# A nanobody against a KTSC domain-containing protein

The surface this nanobody covers joins a helical stretch, rich in aromatic and acidic side chains, to neighboring strands and loops. It belongs to a KTSC domain-containing protein from Lactobacillales. All structures and binding changes described here come from a computational model, and none is measured.

Target sequence: MIYYFHDGIMDKVEYDPSSLDMVITFASGSKIKLLYVLTDTFYQLTNSPNPYDYFETIILEDPRIGRG

Starting nanobody: QVQLQESGGGLVQAGGSLRLSCAASGRTDYINAIGWFRQAPGKEREFVATITWFSGSTYYTDSVKGRFTISRDNAKNTVYLQMNSLKPDDTAVYYCAARERGGGPRTSPSDYDYWGQGTQVTVSS

Co-folded model of the target and the binder:
């Protein structure tokens, strides 16, 4: 699954619901790989009115989400 | 895991400028933020400035706001601290630090996981 952002901070998110792997690409070109991401989290991120705020305050603070 | 090396310190007259560099190497894909801290003799290490790795958002302690600018060179994994209008009270060892967990600005030394060895800044009157 792939979603393109338009907020000037985030570029895209690529999510594989079978592996639970998520890769976020930022407008700067930086990437983060996240592990054990539930499909509901992908939905919450992509439907957020402020996706970067959701990433920074929810995803980065979640101890169940790993880094790859 | 992450190695940090500061450079750019030295002796400068009050009102002068210096630019500090913090070069990051190793597992830099784990960095969420870089911060600058400073420690004067006989004092505790204090927060100066931080930049978030992914958004580039910046936060400063009040005493340096408007005089210091933190920035990042994406191509080099390097963070800079441009210090203008320097005062004798800015004299300290300056440390860069990396934080690998959590988001948002953090101002406590205990929130940072990796530290450089420090670079001396001396501002003469």
């Amino acid at each position: 699954m792939i979603y393109y952002f338009h907020d000037g901070i985030m570029d895209k998110v690529e999510y594989d619901p079978s592996s639970l792997d998520m890769v976020i690409t930022f407008a700067s070109g930086s990437k983060i790989k996240l592990l054990y991401v539930l499909t509901d989290t992908f939905y919450q991120l992509t439907n957020s009115p402020n996706p970067y705020d959701y990433f920074e305050t929810i995803i980065l603070e979640d101890p169940r989400i790993g880094r790859g | 895991q992450v190695q940090l090396q500061e450079s750019g310190g030295g002796l400068v007259q009050a009102g002068g400028s210096l630019r500090l560099s913090c070069a990051a190497s190793g597992r830099t894909d784990y960095i969420n933020a870089i911060g600058w801290f400073r420690q004067a003799p006989g004092k505790e290490r204090e927060f100066v400035a931080t930049i978030t790795w992914f958004s580039g958002s910046t936060y400063y302690t009040d005493s340096v706001k408007g005089r210091f600018t933190i920035s990042r060179d994406n191509a080099k994994n390097t963070v800079y601290l441009q210090m203008n209008s320097l005062k004798p009270d800015d004299t300290a060892v300056y440390y860069c630090a990396a934080r690998e967990r959590g988001g948002g600005p953090r101002t406590s030394p205990s929130d940072y996981d990796y530290w450089g060895q420090g670079t001396q800044v001396t501002v003469s009157s």

Residues are numbered sequentially along each chain, without an antibody numbering scheme. Initially, CDR1 meets the target's Arg67 and Leu60, CDR2 rests on a largely aromatic patch, and CDR3 approaches the target's Glu56 and Glu61. Each step mutates the incumbent, the best design so far, and is compared with it.

## The aromatic patch and the acidic helix

Ser55Thr, in CDR2, is computed to be unfavorable. Serine packs against the target's Tyr52, whereas the threonine variant has no reliable pose. Since the hydroxyl is retained, the added methyl branch may be awkward here.

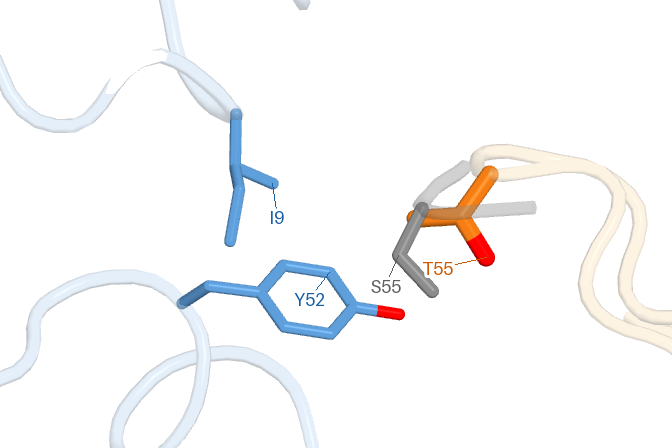
Ser55Thr near the target's Ile9 and Tyr52, with the old side chain gray, the new one orange and target residues blue. The close-ups each come from a single predicted structure, whose polar contacts are dashed; the text counts only contacts that most of the models share.

Gly103Lys, in CDR3, is predicted to be unfavorable. The glycine backbone hydrogen-bonds to the target's Glu61; with lysine, the model cannot place the binder confidently. A positive charge might complement the nearby acids, but the loop may depend more on glycine's conformational freedom.

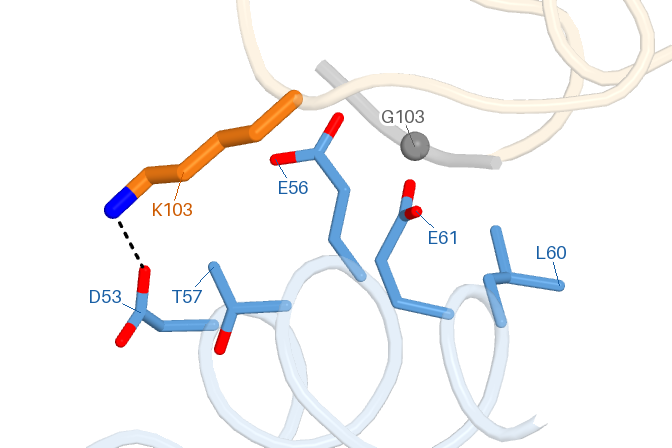
Gly103Lys with the target's Asp53, Glu56, Thr57, Leu60 and Glu61.

For Ser55Phe, the computed effect is unfavorable. A ring could in principle stack on the target's Tyr52, where serine sits, yet no dependable arrangement emerges. There may be too little room.

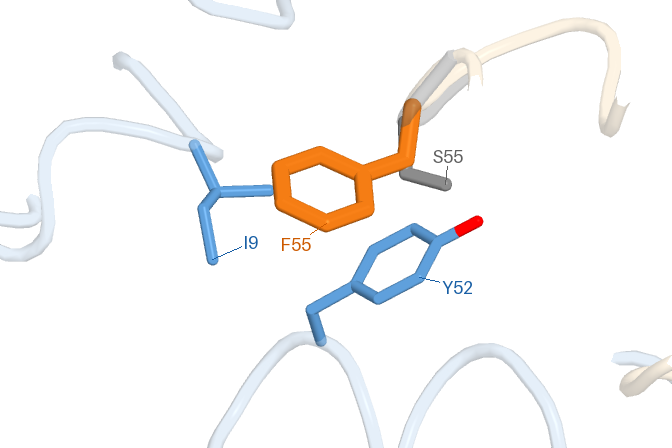
Ser55Phe beside the target's Ile9 and Tyr52.

Gly104Leu, in CDR3, comes out unfavorable in the model. Glycine makes a backbone hydrogen bond to the target's Glu56, while the leucine variant's placement is uncertain. A side chain could hinder such a close main-chain approach.

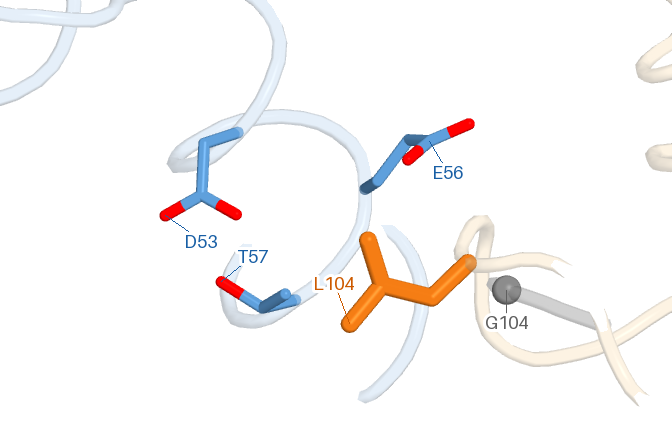
Gly104Leu with the target's Asp53, Glu56 and Thr57.

Ser55Tyr is computed to be unfavorable. Serine's contact with the target's Tyr52 again gives way to an unresolved pose. Adding a hydroxyl to the ring does not help enough, consistent with a preference for a small residue. The starting design remains the incumbent.

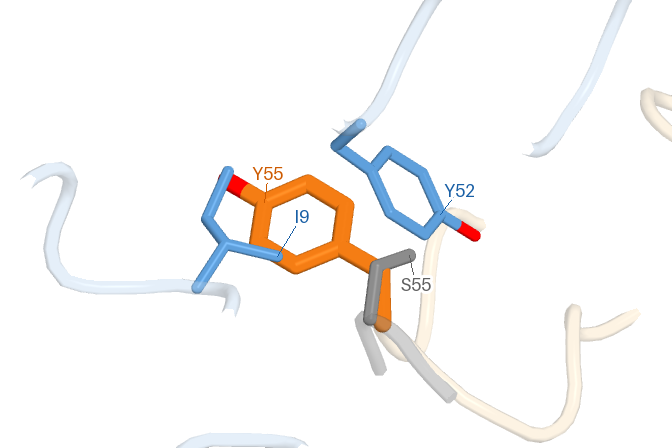
Ser55Tyr next to the target's Ile9 and Tyr52.

## The margin near the target's Arg67

The model finds Glu100Val, in CDR3, favorable. Both side chains only graze the target's Arg67, but the binder's neighboring Arg99 gains a salt bridge to the target's Glu61. Removing a negative charge may free that arginine or ease the approach to an acidic surface. Val100 is carried forward.

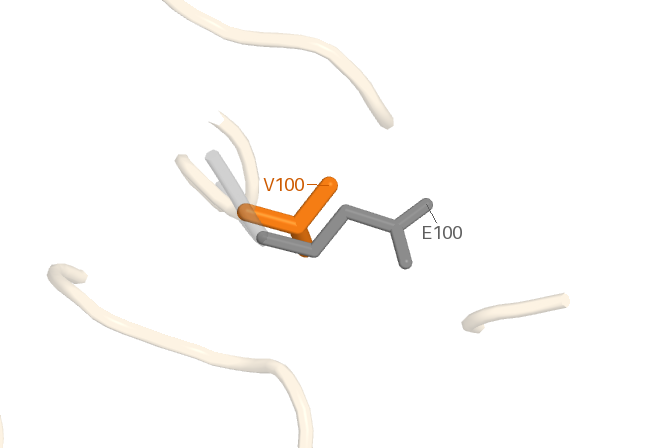
Glu100Val, with no target residue near enough to be drawn.

Asn32Asp, in CDR1, is computed to be strongly unfavorable. Asparagine packs on the target's Leu60 and hydrogen-bonds to its Arg67; the aspartate variant yields no trustworthy pose. Although a carboxylate could pair with arginine, it may be costly to bury beside leucine and near the acidic helix.

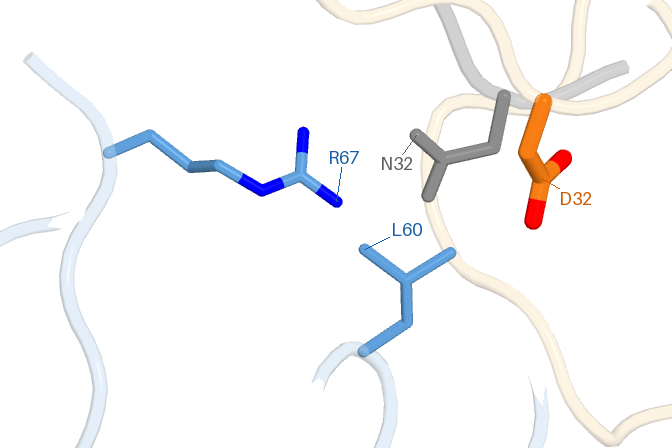
Asn32Asp with the target's Leu60 and Arg67.

## CDR2 between strand and helix

Phe54Ser has a strongly unfavorable computed effect. The CDR2 phenylalanine packs against the target's Phe26, Ile32 and Phe55, and with serine the binder finds no clear seat. A small polar group probably leaves this hydrophobic patch uncovered.

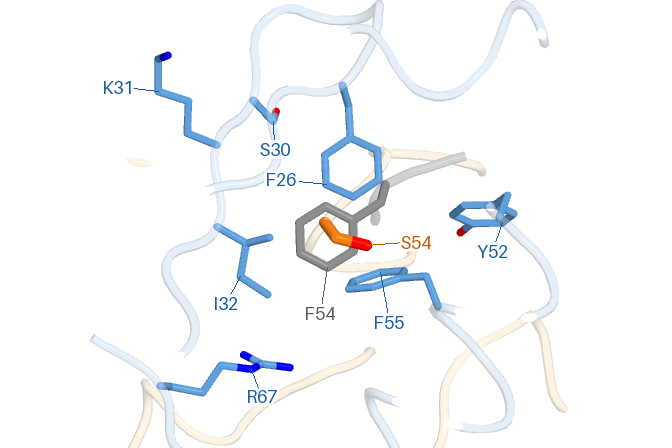
Phe54Ser amid the target's Phe26, Ser30, Lys31, Ile32, Tyr52, Phe55 and Arg67.

Thr52Ser, also in CDR2, is computed to be strongly favorable. Threonine only brushes the target's Tyr52 and Glu56, whereas serine hydrogen-bonds to that tyrosine. The binder's Trp53 backbone and framework Arg72 both gain hydrogen bonds to the target's Ser30, and the binder's Phe54 now reaches the target's Leu60.

In exchange, the binder's Asn32 leaves that leucine and its Arg99 loses the salt bridge. Removing one methyl group seems to let CDR2 settle more closely against the target. Ser52 joins Val100 in the incumbent.

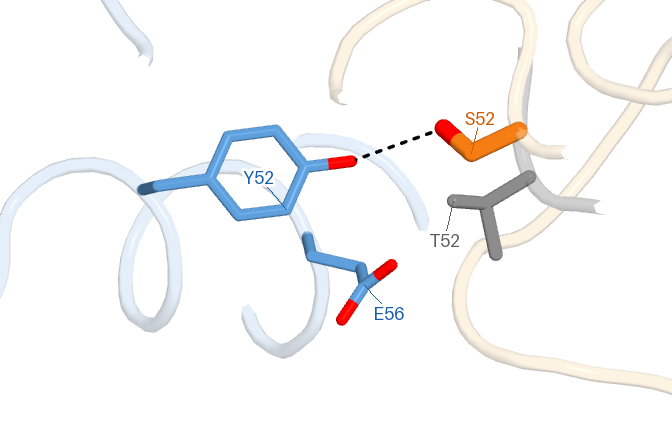
Thr52Ser with the target's Tyr52 and Glu56.

Ser55Ala is predicted to be unfavorable. Alanine still packs on the target's Tyr52, but the binder's Phe54 loses that tyrosine and the target's Leu60, which the binder's Asn32 touches again. The hydrogen bond from the binder's Trp53 to the target's Ser30 also goes. Small size alone appears insufficient; serine's hydroxyl may help position the loop.

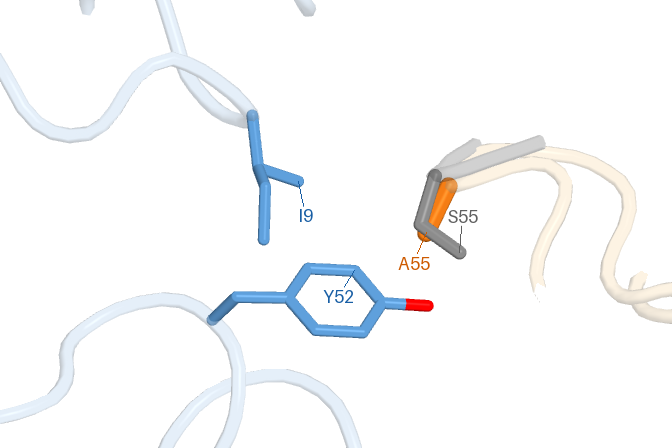
Ser55Ala near the target's Ile9 and Tyr52.

In the model, Phe54Ile is strongly unfavorable. The incumbent's ring spans the target's Phe26, Ile32, Tyr52, Phe55 and Leu60, while isoleucine gives no settled pose. It is hydrophobic too, but its shorter, branched shape presumably fits poorly.

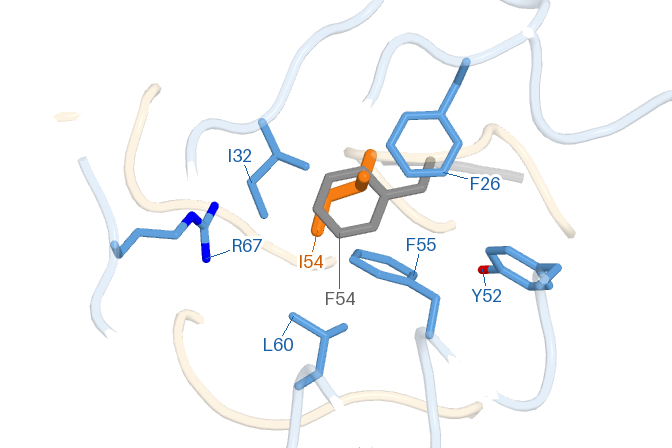
Phe54Ile among the target's Phe26, Ile32, Tyr52, Phe55, Leu60 and Arg67.

## Around the target's Leu60

Asn32Lys is computed to be unfavorable. Asparagine's hydrogen bond to the target's Arg67 is replaced by contacts along the helix: lysine packs on the target's Glu56 and Leu60, hydrogen-bonds to the Glu56 backbone and forms a salt bridge with Glu61.

The pose shifts. The binder gains an Arg99 salt bridge and backbone hydrogen bonds from Phe54 and Gly102, but loses those from Tyr30, Trp53 and Gly103. The new charge pairs apparently do not repay the disturbance of the existing fit.

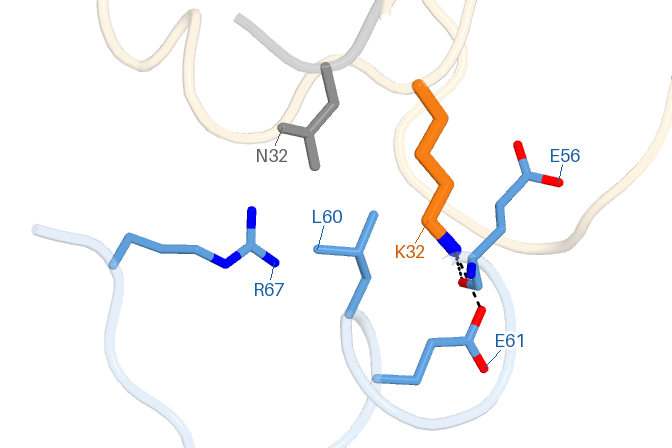
Asn32Lys with the target's Glu56, Leu60, Glu61 and Arg67.

For Phe54His, the prediction is strongly unfavorable. Histidine keeps the packing on the target's Phe26 and Phe55 and hydrogen-bonds to its Ser30, but misses its Ile32, Tyr52 and Leu60. The binder's Trp53 and Arg72 lose their own bonds to that serine. A smaller, polar ring seems a poor match for this broad nonpolar surface.

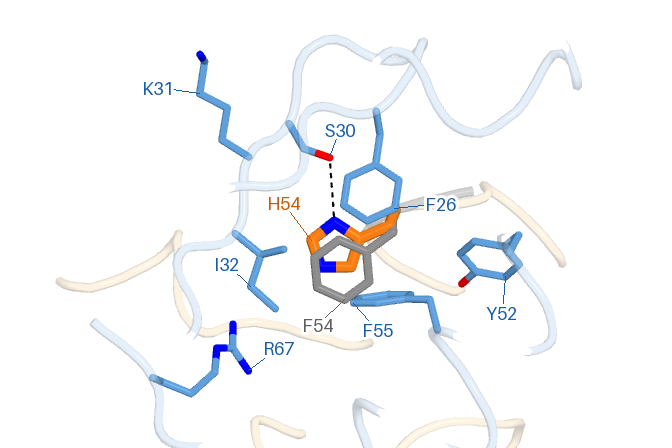
Phe54His amid the target's Phe26, Ser30, Lys31, Ile32, Tyr52, Phe55 and Arg67.

## The glycine stretch of CDR3

Gly104Gln is computed to be strongly unfavorable. Glutamine packs on the target's Thr57 but gives up glycine's backbone bond to the target's Glu56. The binder's Asn32 and Gly102 gain contacts with the target's Leu60, while its Trp53 and Arg72 release the target's Ser30. Together with the leucine result, this suggests that a bulky side chain, polar or not, disturbs the binder's seating.

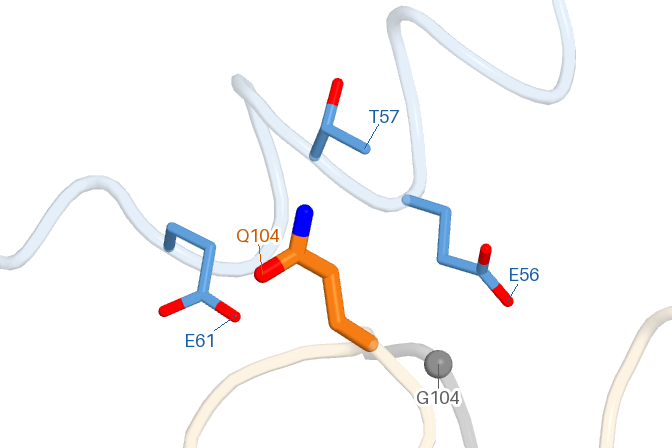
Gly104Gln with the target's Glu56, Thr57 and Glu61.

The computed effect of Gly102Val is strongly unfavorable. In the incumbent this glycine has only marginal contact with the target's Leu60 and Glu61, yet the valine variant cannot be placed reliably. Contacts do not explain the size of the effect; valine may restrict the loop's turn.

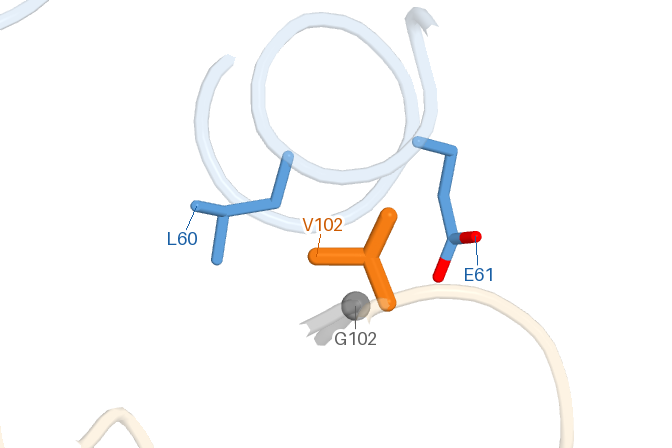
Gly102Val laid onto the earlier design's pose, with the target's Leu60 and Glu61.

## The hydrophobic patch beside the target's Phe55

Phe54Ser, now in the presence of the binder's Ser52, is computed to be strongly unfavorable. The ring's packing across strand and helix again gives way to an uncertain pose. The added CDR2 hydrogen bonds apparently cannot substitute for it.

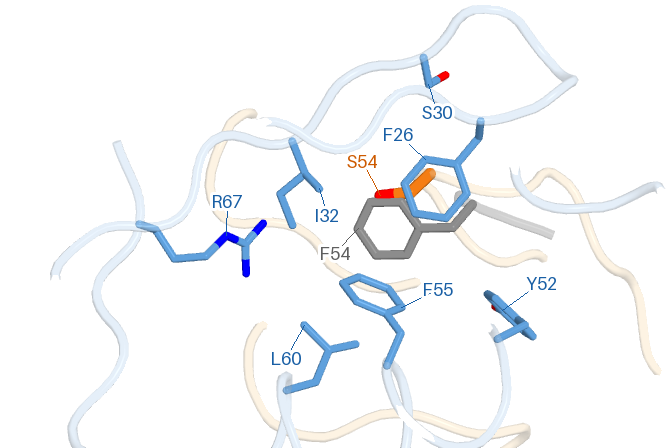
Phe54Ser with the target's Phe26, Ser30, Ile32, Tyr52, Phe55, Leu60 and Arg67.

Phe54Leu is predicted to be strongly unfavorable. Leucine retains the target's Phe26, Ile32 and Phe55 and makes a backbone hydrogen bond to its Ser28, but does not reach its Tyr52 or Leu60. The binder's Ser52 also loses its bond to the tyrosine. All the replacements here suggest a need for a large, flat, nonpolar side chain.

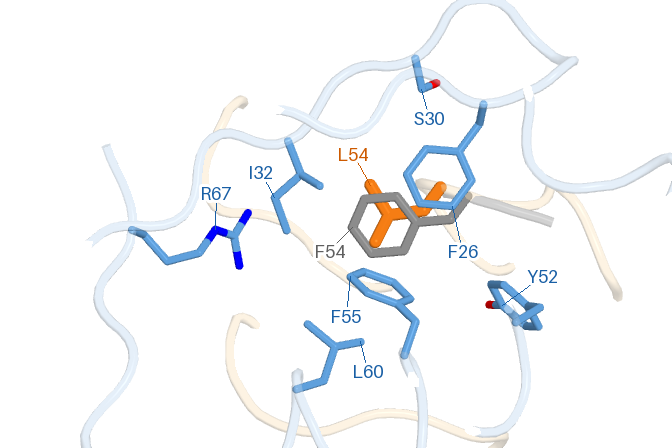
Phe54Leu with the target's Phe26, Ser30, Ile32, Tyr52, Phe55, Leu60 and Arg67.

## What the target asks of a binder

The best design carries Thr52Ser + Glu100Val. It is computed to be far more favorable than the start, and its predicted interface is of moderate confidence.

Final nanobody: QVQLQESGGGLVQAGGSLRLSCAASGRTDYINAIGWFRQAPGKEREFVATISWFSGSTYYTDSVKGRFTISRDNAKNTVYLQMNSLKPDDTAVYYCAARVRGGGPRTSPSDYDYWGQGTQVTVSS

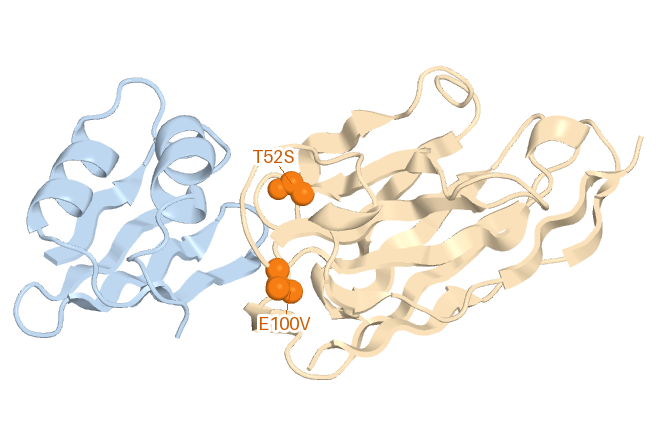
The whole final complex, target pale blue and binder pale orange, with side chains that differ from the start as orange spheres.

The predictions favor phenylalanine at binder position 54, covering the target's Phe26, Ile32, Tyr52, Phe55 and Leu60. They favor serines at binder positions 52 and 55, both against the target's Tyr52, in an arrangement that lets the binder's Trp53 backbone and Arg72 bond to the target's Ser30.

In CDR1, neutral Asn32 is preferred, joining the Asp29 and Tyr30 backbones in holding the target's Arg67. In CDR3, the model favors valine over glutamate at 100 and glycines at 102 to 104. Backbone bonds from that stretch engage the target's Glu56 and Glu61, and the binder's Arg106, never varied here, adds a salt bridge to the latter.

The changes to avoid, on these predictions, are smaller or more polar residues at binder position 54, added bulk or loss of the hydroxyl at 55, either charge at 32, and bulky side chains in the glycine stretch.